# Shaping a nanobody against a helical cyanobacterial protein

The target is an anaphase-promoting complex subunit 5 domain-containing protein from unclassified Cyanobacteriota, possibly just one domain of it. Its site lies on helices and mixes charged side chains with nonpolar ones.

Target sequence: MGKFQTANDCLQQSLSTARRIGYRKTEATALSYAALTHQFIGNQQIAIENLRECLVIATEIQDYNIEYLALDCLGCIYTSQGNYHLAIECIRQSLEVTRQNNLLQKEFYILGNLGATYVRIKDYDSATNTLKQML

Starting nanobody: DVQLQESGGGLVQAGGSLRLSCAASGSIFSINEIGWWRQAPGKEREFVARIFGFISKELADSVKGRFTISIDSAENTLALQMNRLKPEDTAVYYCFASDSGDYWGQGTQVTVSS

In silico complex, binder last:
């Protein structure tokens, strides 16, 4: 855990600085990296909290790249928790962000993720409709 | 275990605006469901708005287009922006959180005069 503590310390310093100077994009980015770090070692609740704050900031500043990333990461955590309905809602919102901003390659990845989640809940009609959009 | 404190209520003329805030003990980002309910005199408490999982926002039909629910990340608060207020909006407004149990604030009075 030495590498985690060092990485977490660096990310907390970056977050503290960004908050002090009001640099909102850096703040959101630091939160997203902090969430990935915590997710890696199984701290899912802390990761969720970081991503929720990241998402709020990204929405405020209209940073669509950070917004879909936060939604996608939340979706992955909810999927791993078996909270599939929240996961689907996160992924569907991520898809909407990418479509409204013409992020075509991101859309393909997100559609695959959504289809896979529908398969996990055995909603094969929704899964089929979703995966057909990738063709 | 969650303590909630509302602020921002008051008296306002019809057509006016108010902004309610709700402070939570601890990080608001740890709360799965947070929102607003209201109770007019002689009526049952009714749903106004909520944020679920920081993903879904839901507003009662009676307030759609007039009220906005949001999180103020800098203040660590839940906000309810109430625009184009009507006398029918007069009520005690309660902040609500669902976590390991249901938690309610003390309520803040909103009075909309004609």
């Amino acid at each position: 855990m030495g590498k985690f503590q060092t990485a977490n310390d660096c990310l907390q310093q970056s977050l503290s600085t960004a908050r002090r100077i009001g640099y909102r994009k850096t703040e959101a980015t630091a939160l997203s990296y902090a969430a990935l770090t915590h997710q890696f070692i199984g701290n899912q609740q802390i990761a969720i909290e970081n991503l929720r704050e990241c998402l709020v900031i990204a929405t405020e500043i209209q940073d669509y790249n950070i917004e879909y990333l936060a939604l996608d990461c939340l979706g992955c955590i909810y999927t791993s928790q078996g909270n599939y309905h929240l996961a689907i809602e996160c992924i569907r919102q991520s898809l909407e962000v990418t479509r409204q901003n013409n992020l075509l390659q991101k859309e393909f990845y997100i559609l695959g993720n959504l289809g896979a989640t529908y398969v996990r809940i055995k909603d094969y009609d929704s899964a089929t409709n979703t995966l057909k959009q990738m063709l | 275990d969650v303590q909630l404190q509302e602020s921002g209520g008051g008296l306002v003329q019809a057509g006016g605006s108010l902004r309610l805030s709700c402070a939570a003990s601890g990080s608001i980002f740890s709360i799965n469901e947070i929102g607003w309910w209201r109770q007019a005199p002689g009526k049952e408490r009714e749903f106004v708005a909520r944020i679920f999982g920081f993903i879904s926002k839901e507003l009662a039909d009676s307030v759609k287009g007039r009220f906005t629910i949001s999180i103020d990340s800098a203040e660590n608060t839940l906000a309810l922006q109430m625009n184009r207020l009507k006398p029918e909006d007069t009520a005690v407004y309660y902040c609500f959180a669902s976590d390991s149990g249901d938690y309610w604030g003390q309520g803040t009075q909103v009075t909309v005069s004609s």

Numbering is sequential along each chain, with no antibody scheme. Every structure and binding effect here is computed, not measured.

At the start, the binder's CDR1 loop lays F29 across target E49, R52, E53 and V56, while N32 hydrogen-bonds to target R52. In CDR2, F52 meets target L86, F54 meets target R52, and I55 rests against target E89 and C90. Each mutant is built on the current lead and compared with it.

## CDR1 and CDR2 along the helices

Q: What happens with F29T, I31L and G53A?

A: Predicted affinity is far lower, and the mutant cannot be placed reliably. Threonine is too small to cover what the F29 ring covers, a plausible cause, since the binder's I31 and G53 only graze the target.

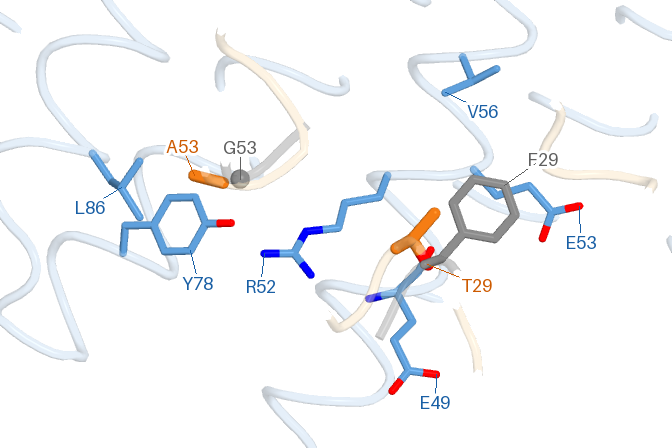
F29T and G53A on the earlier design's pose near target R52, V56 and Y78, with old side chains gray, new ones orange and target residues blue. In every panel, a dashed line is a polar contact in that particular model; the description keeps to bonds found in a majority of the models.

Q: How do S27Y, F29L and S56P fare?

A: They give much lower predicted affinity and no dependable binding position. The binder's S27 and S56 sit at the fringe of the site. Leucine keeps position 29 nonpolar but lacks a flat ring, though the proline could also distort CDR2.

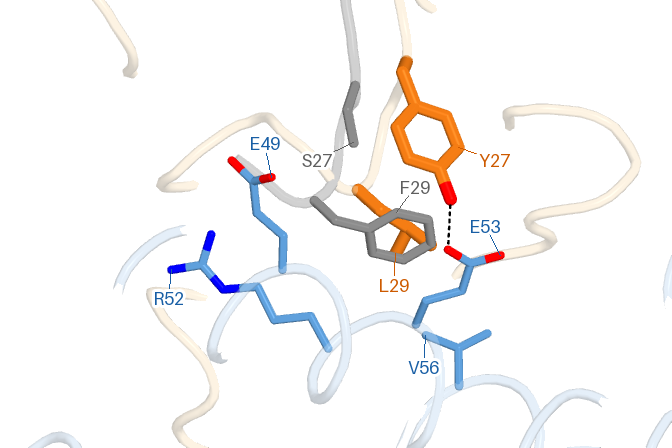
F29L and S27Y beside target E49, R52, E53 and V56.

Q: What does I55T do alone?

A: Predicted affinity is lower. Threonine keeps the contact with target C90 and a backbone hydrogen bond to target Q93, but loses target E89. A smaller, polar side chain probably suits this partly nonpolar spot less well.

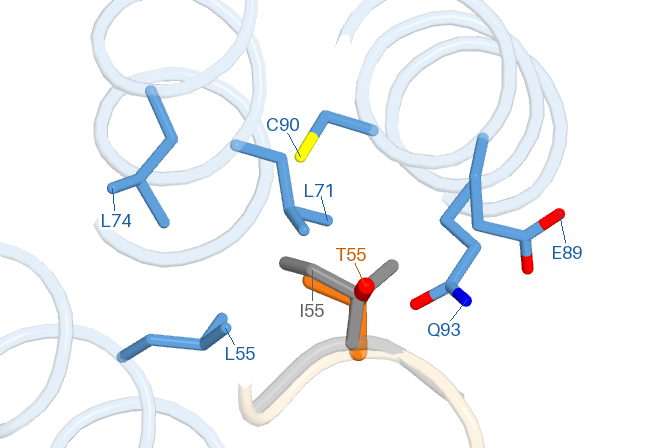
I55T near target E89, C90 and Q93.

Q: What about F29R, I31V and F52D?

A: Predicted affinity ends up far lower, with the complex uncertain. Two aromatic contacts give way to charges. Arginine might pair with target E49 or E53, but it would also sit near the positive target R52.

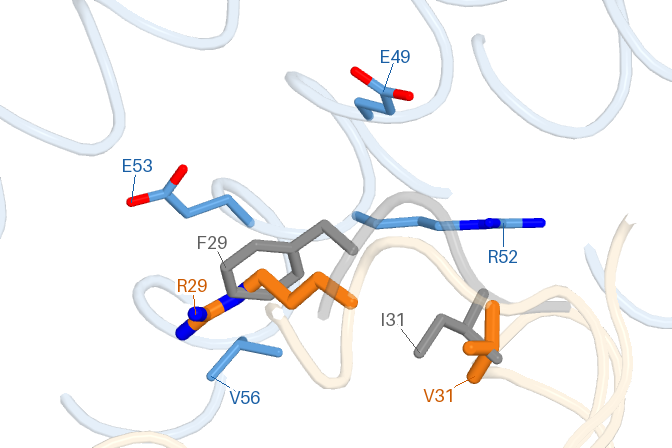
F29R and I31V beside target E49, R52, E53 and V56.

Q: Where do S27T, F29L and G53A lead?

A: To much lower predicted affinity, again without a trustworthy placement. Suspicion falls on losing the binder's F29 ring, although G53A also recurs and neither is tested alone.

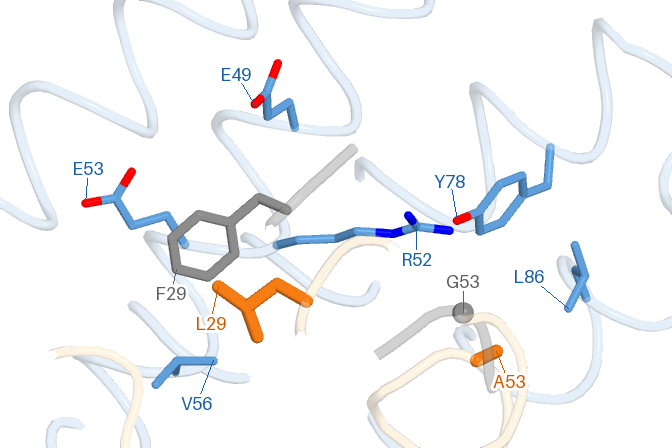
F29L and G53A near target R52, V56, Y78 and L86.

Q: And F29M, S30T and I31L?

A: Predicted affinity is far lower, and no clear binding position emerges. Flexible methionine may be a poor substitute for a rigid ring, while threonine adds a branch where the binder's S30 meets target E49.

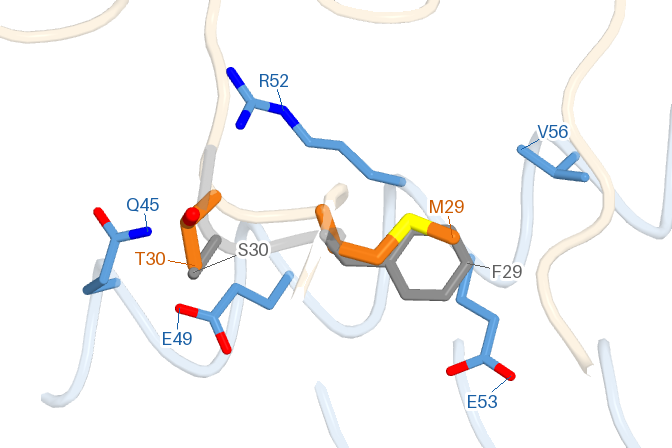
F29M and S30T near target Q45, E49 and R52.

## CDR2 and the patch around target C90

Q: What comes of S30T, F52L and I55E?

A: This mutant has much lower predicted affinity and an unresolved placement. Leucine removes the ring facing target L86, and glutamate brings a negative charge toward target E89. Repulsion is plausible but not isolated.

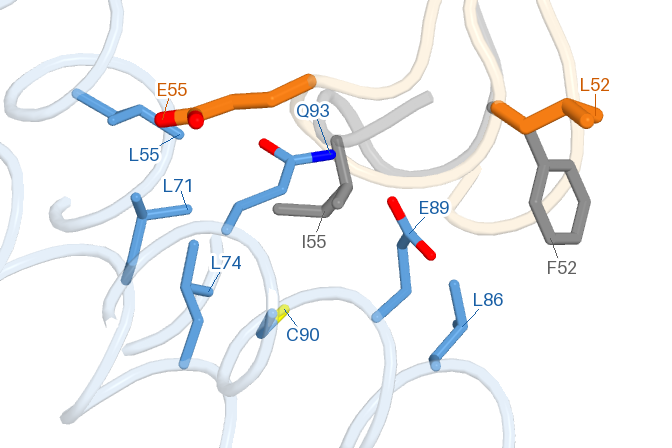
I55E and F52L on the earlier design's pose, near target L86, E89 and C90.

Q: How does I55M do?

A: Predicted affinity is far lower, and this one change leaves the complex uncertain. Methionine is nonpolar but long and unbranched, so the spot by target C90 seems to select for shape too.

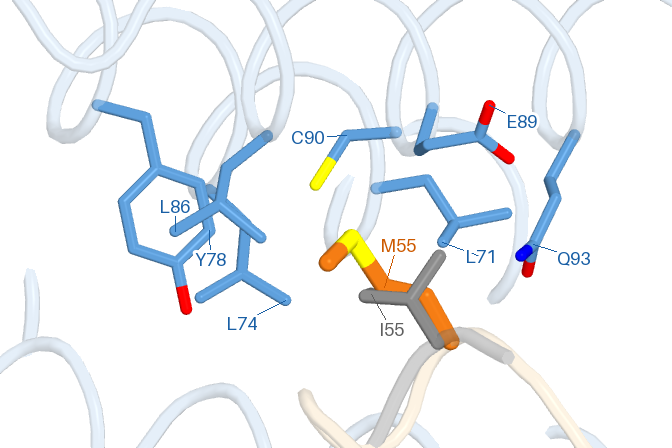
I55M near target L86, E89, C90 and Q93.

Q: What is the effect of G53P?

A: Much lower predicted affinity, with no reliable model of the complex. The binder's glycine only brushes target R52 and Y78, so proline's rigid backbone may be bending CDR2 out of shape.

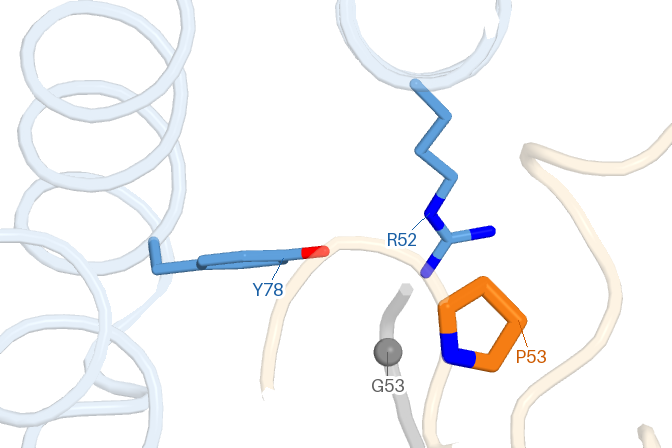
G53P on the earlier design's pose, beside target R52 and Y78.

Q: What does I55V do?

A: Predicted affinity is higher, and this becomes the current lead. Valine keeps target E89, C90 and Q93 and adds L86. It resembles threonine in shape but has no hydroxyl, suggesting that compact, nonpolar branching suits this spot.

Elsewhere, the backbones of binder G53 and S73 gain hydrogen bonds to target Y78 and E60, respectively, though binder D72 comes near the like-charged target E60.

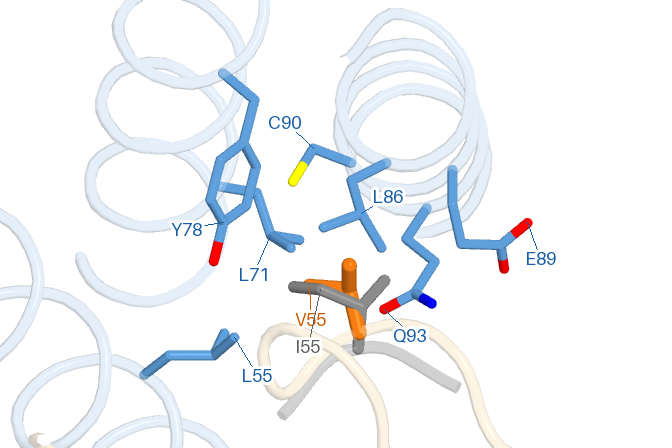
I55V near target L86, E89, C90 and Q93.

## Around target R52 and L86

Q: What follows from N32D, G53F and D99N?

A: Predicted affinity is about the same, so the current lead stays. D32 turns the hydrogen bond with target R52 into a salt bridge, and F53 leans on target L86. The new hydrogen bonds to target Y78 and E60 vanish, perhaps cancelling the gains. Position 99, in CDR3, has no steady contact either way.

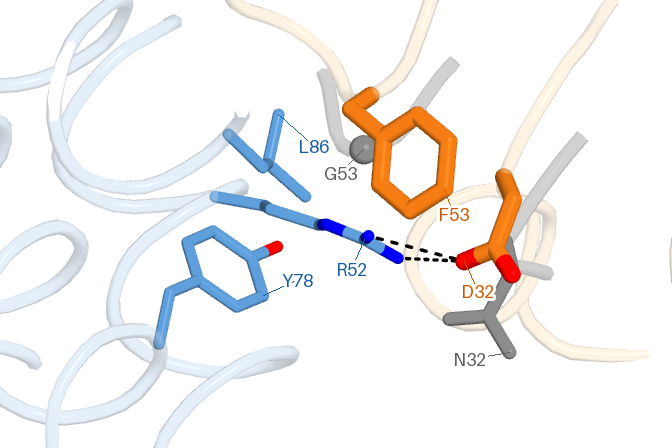
G53F and N32D with target R52, Y78 and L86.

Q: How do F29Y, G53Y and F54H compare?

A: Their predicted affinity is far lower. Y29 keeps all of phenylalanine's contacts, and Y53 trades the bond to target Y78 for contact with target R52 and L86. H54 stays on target R52 but loses V56, which F54 reaches in the current lead. That loss, or the added polarity, may be responsible.

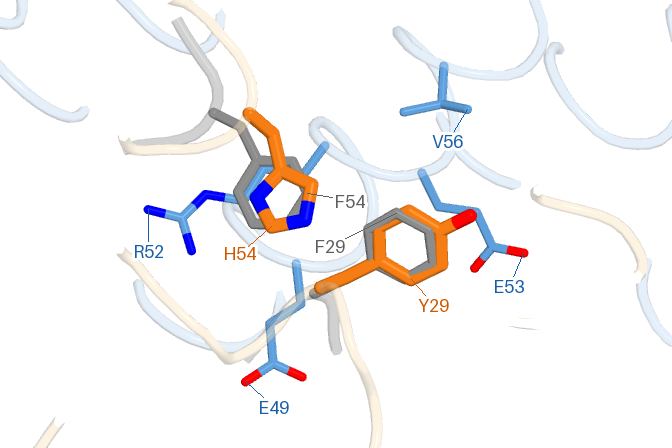
F29Y and F54H beside target E49, R52, E53 and V56.

Q: What about N32D, G53F and V55I?

A: Predicted affinity is higher, making this the current lead. The salt bridge to target R52 and the ring on target L86 appear again, and I55 keeps valine's contacts. Binder D72 is no longer near target E60, while S73 loses target V56 and E60.

This differs from the earlier N32D and G53F mutant only in having I55 and D99. The better residue at 55 may depend on its neighbours, but the contacts don't settle it.

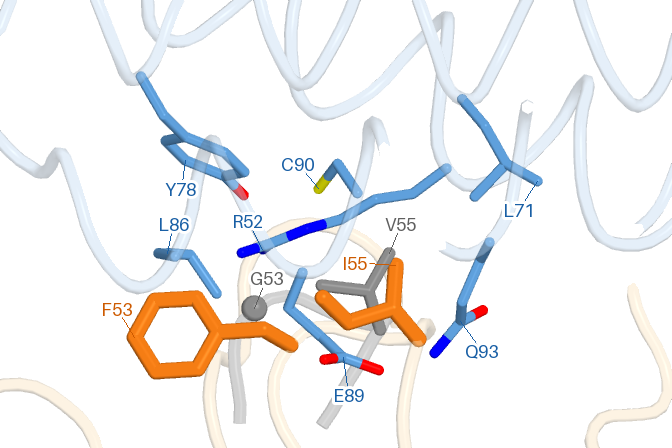
V55I and G53F near target Y78, L86, E89 and C90.

## CDR1 and its CDR2 neighbours

Q: What do S30H, F54D and S56H bring?

A: Much lower predicted affinity, and no firm placement. Aspartate removes the binder's ring from target R52 and V56, and histidine may crowd target E49 at position 30. Either could outweigh any new charge pairing.

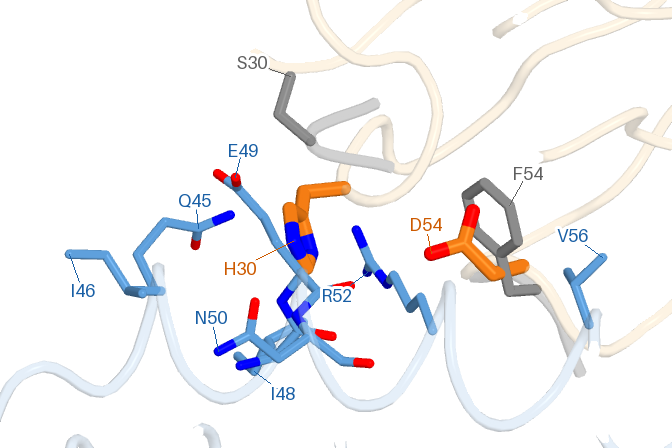
S30H and F54D on the earlier design's pose, near target E49, R52 and V56.

Q: How about S30A, D32Q and I55L?

A: Predicted affinity is far lower. A30 still touches target E49, but neutral Q32 gives up the salt bridge to target R52, and L55 loses target L86. Both losses may contribute.

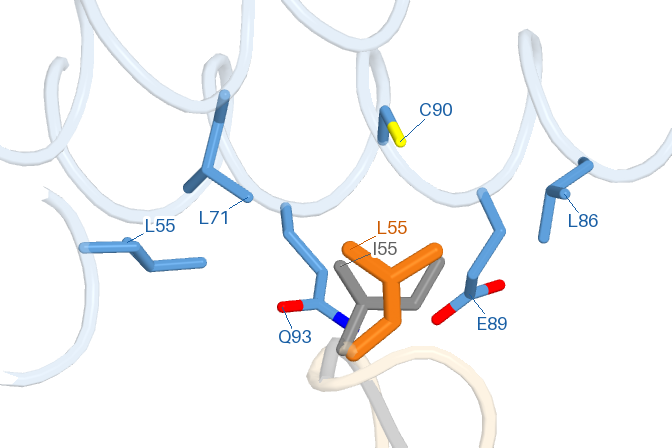
I55L near target L86, E89, C90 and Q93.

Q: What happens with S30P alone?

A: Predicted affinity comes out much lower, with the binding position in doubt. Serine lies against target E49, and proline may distort the backbone that presents the binder's neighbouring F29.

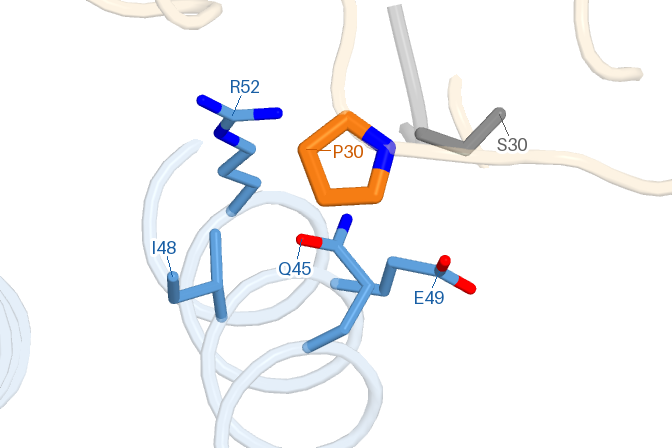
S30P on the earlier design's pose, near target Q45, E49 and R52.

Q: What is the result of I31L, I34L and F52E?

A: Predicted affinity is higher, and the mutant becomes the current lead. Position 31 still only skims target R52. Positions 34 and 52 have no steady contact before or after, as F52 has already left target L86. The contacts don't explain the gain.

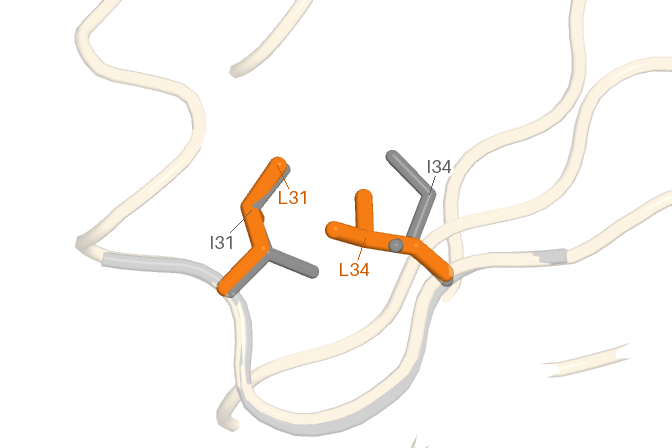
I31L and I34L, with no target residue close enough to draw.

## The whole interface

That last mutant is the best overall, carrying I31L, N32D, I34L, F52E and G53F. Its predicted affinity is far higher than the start's, and its interface is modelled with confidence.

Final nanobody: DVQLQESGGGLVQAGGSLRLSCAASGSIFSLDELGWWRQAPGKEREFVARIEFFISKELADSVKGRFTISIDSAENTLALQMNRLKPEDTAVYYCFASDSGDYWGQGTQVTVSS

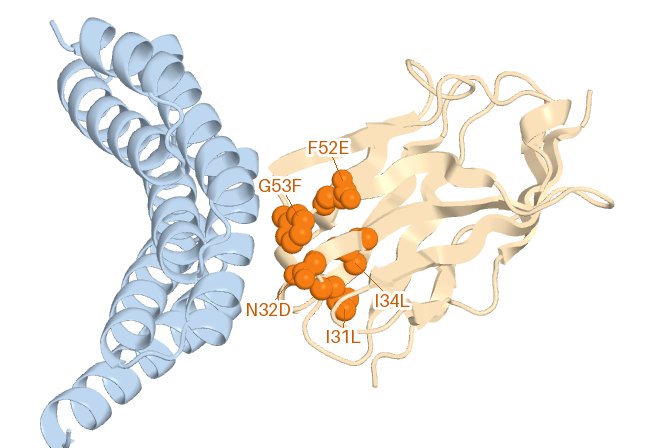
The final complex, with the target pale blue, the binder pale orange and changed side chains as orange spheres.

## What this target wants

The predictions favor surrounding target R52 with the binder's F29, F54 and a negatively charged D32, with both rings also reaching target V56. They favor a small residue at binder position 30 against target E49, and a phenylalanine on target L86, finally supplied by position 53. Position 55 suits isoleucine or valine against target E89 and C90, its backbone bonded to target Q93. In the framework, I71 meets target V56 and S73 hydrogen-bonds to target R24.

The predictions disfavor proline at binder positions 30 and 53, and threonine or methionine at 55. Every mutant replacing F29 or F54 also has far lower predicted affinity, though always alongside other changes, so both rings look worth keeping.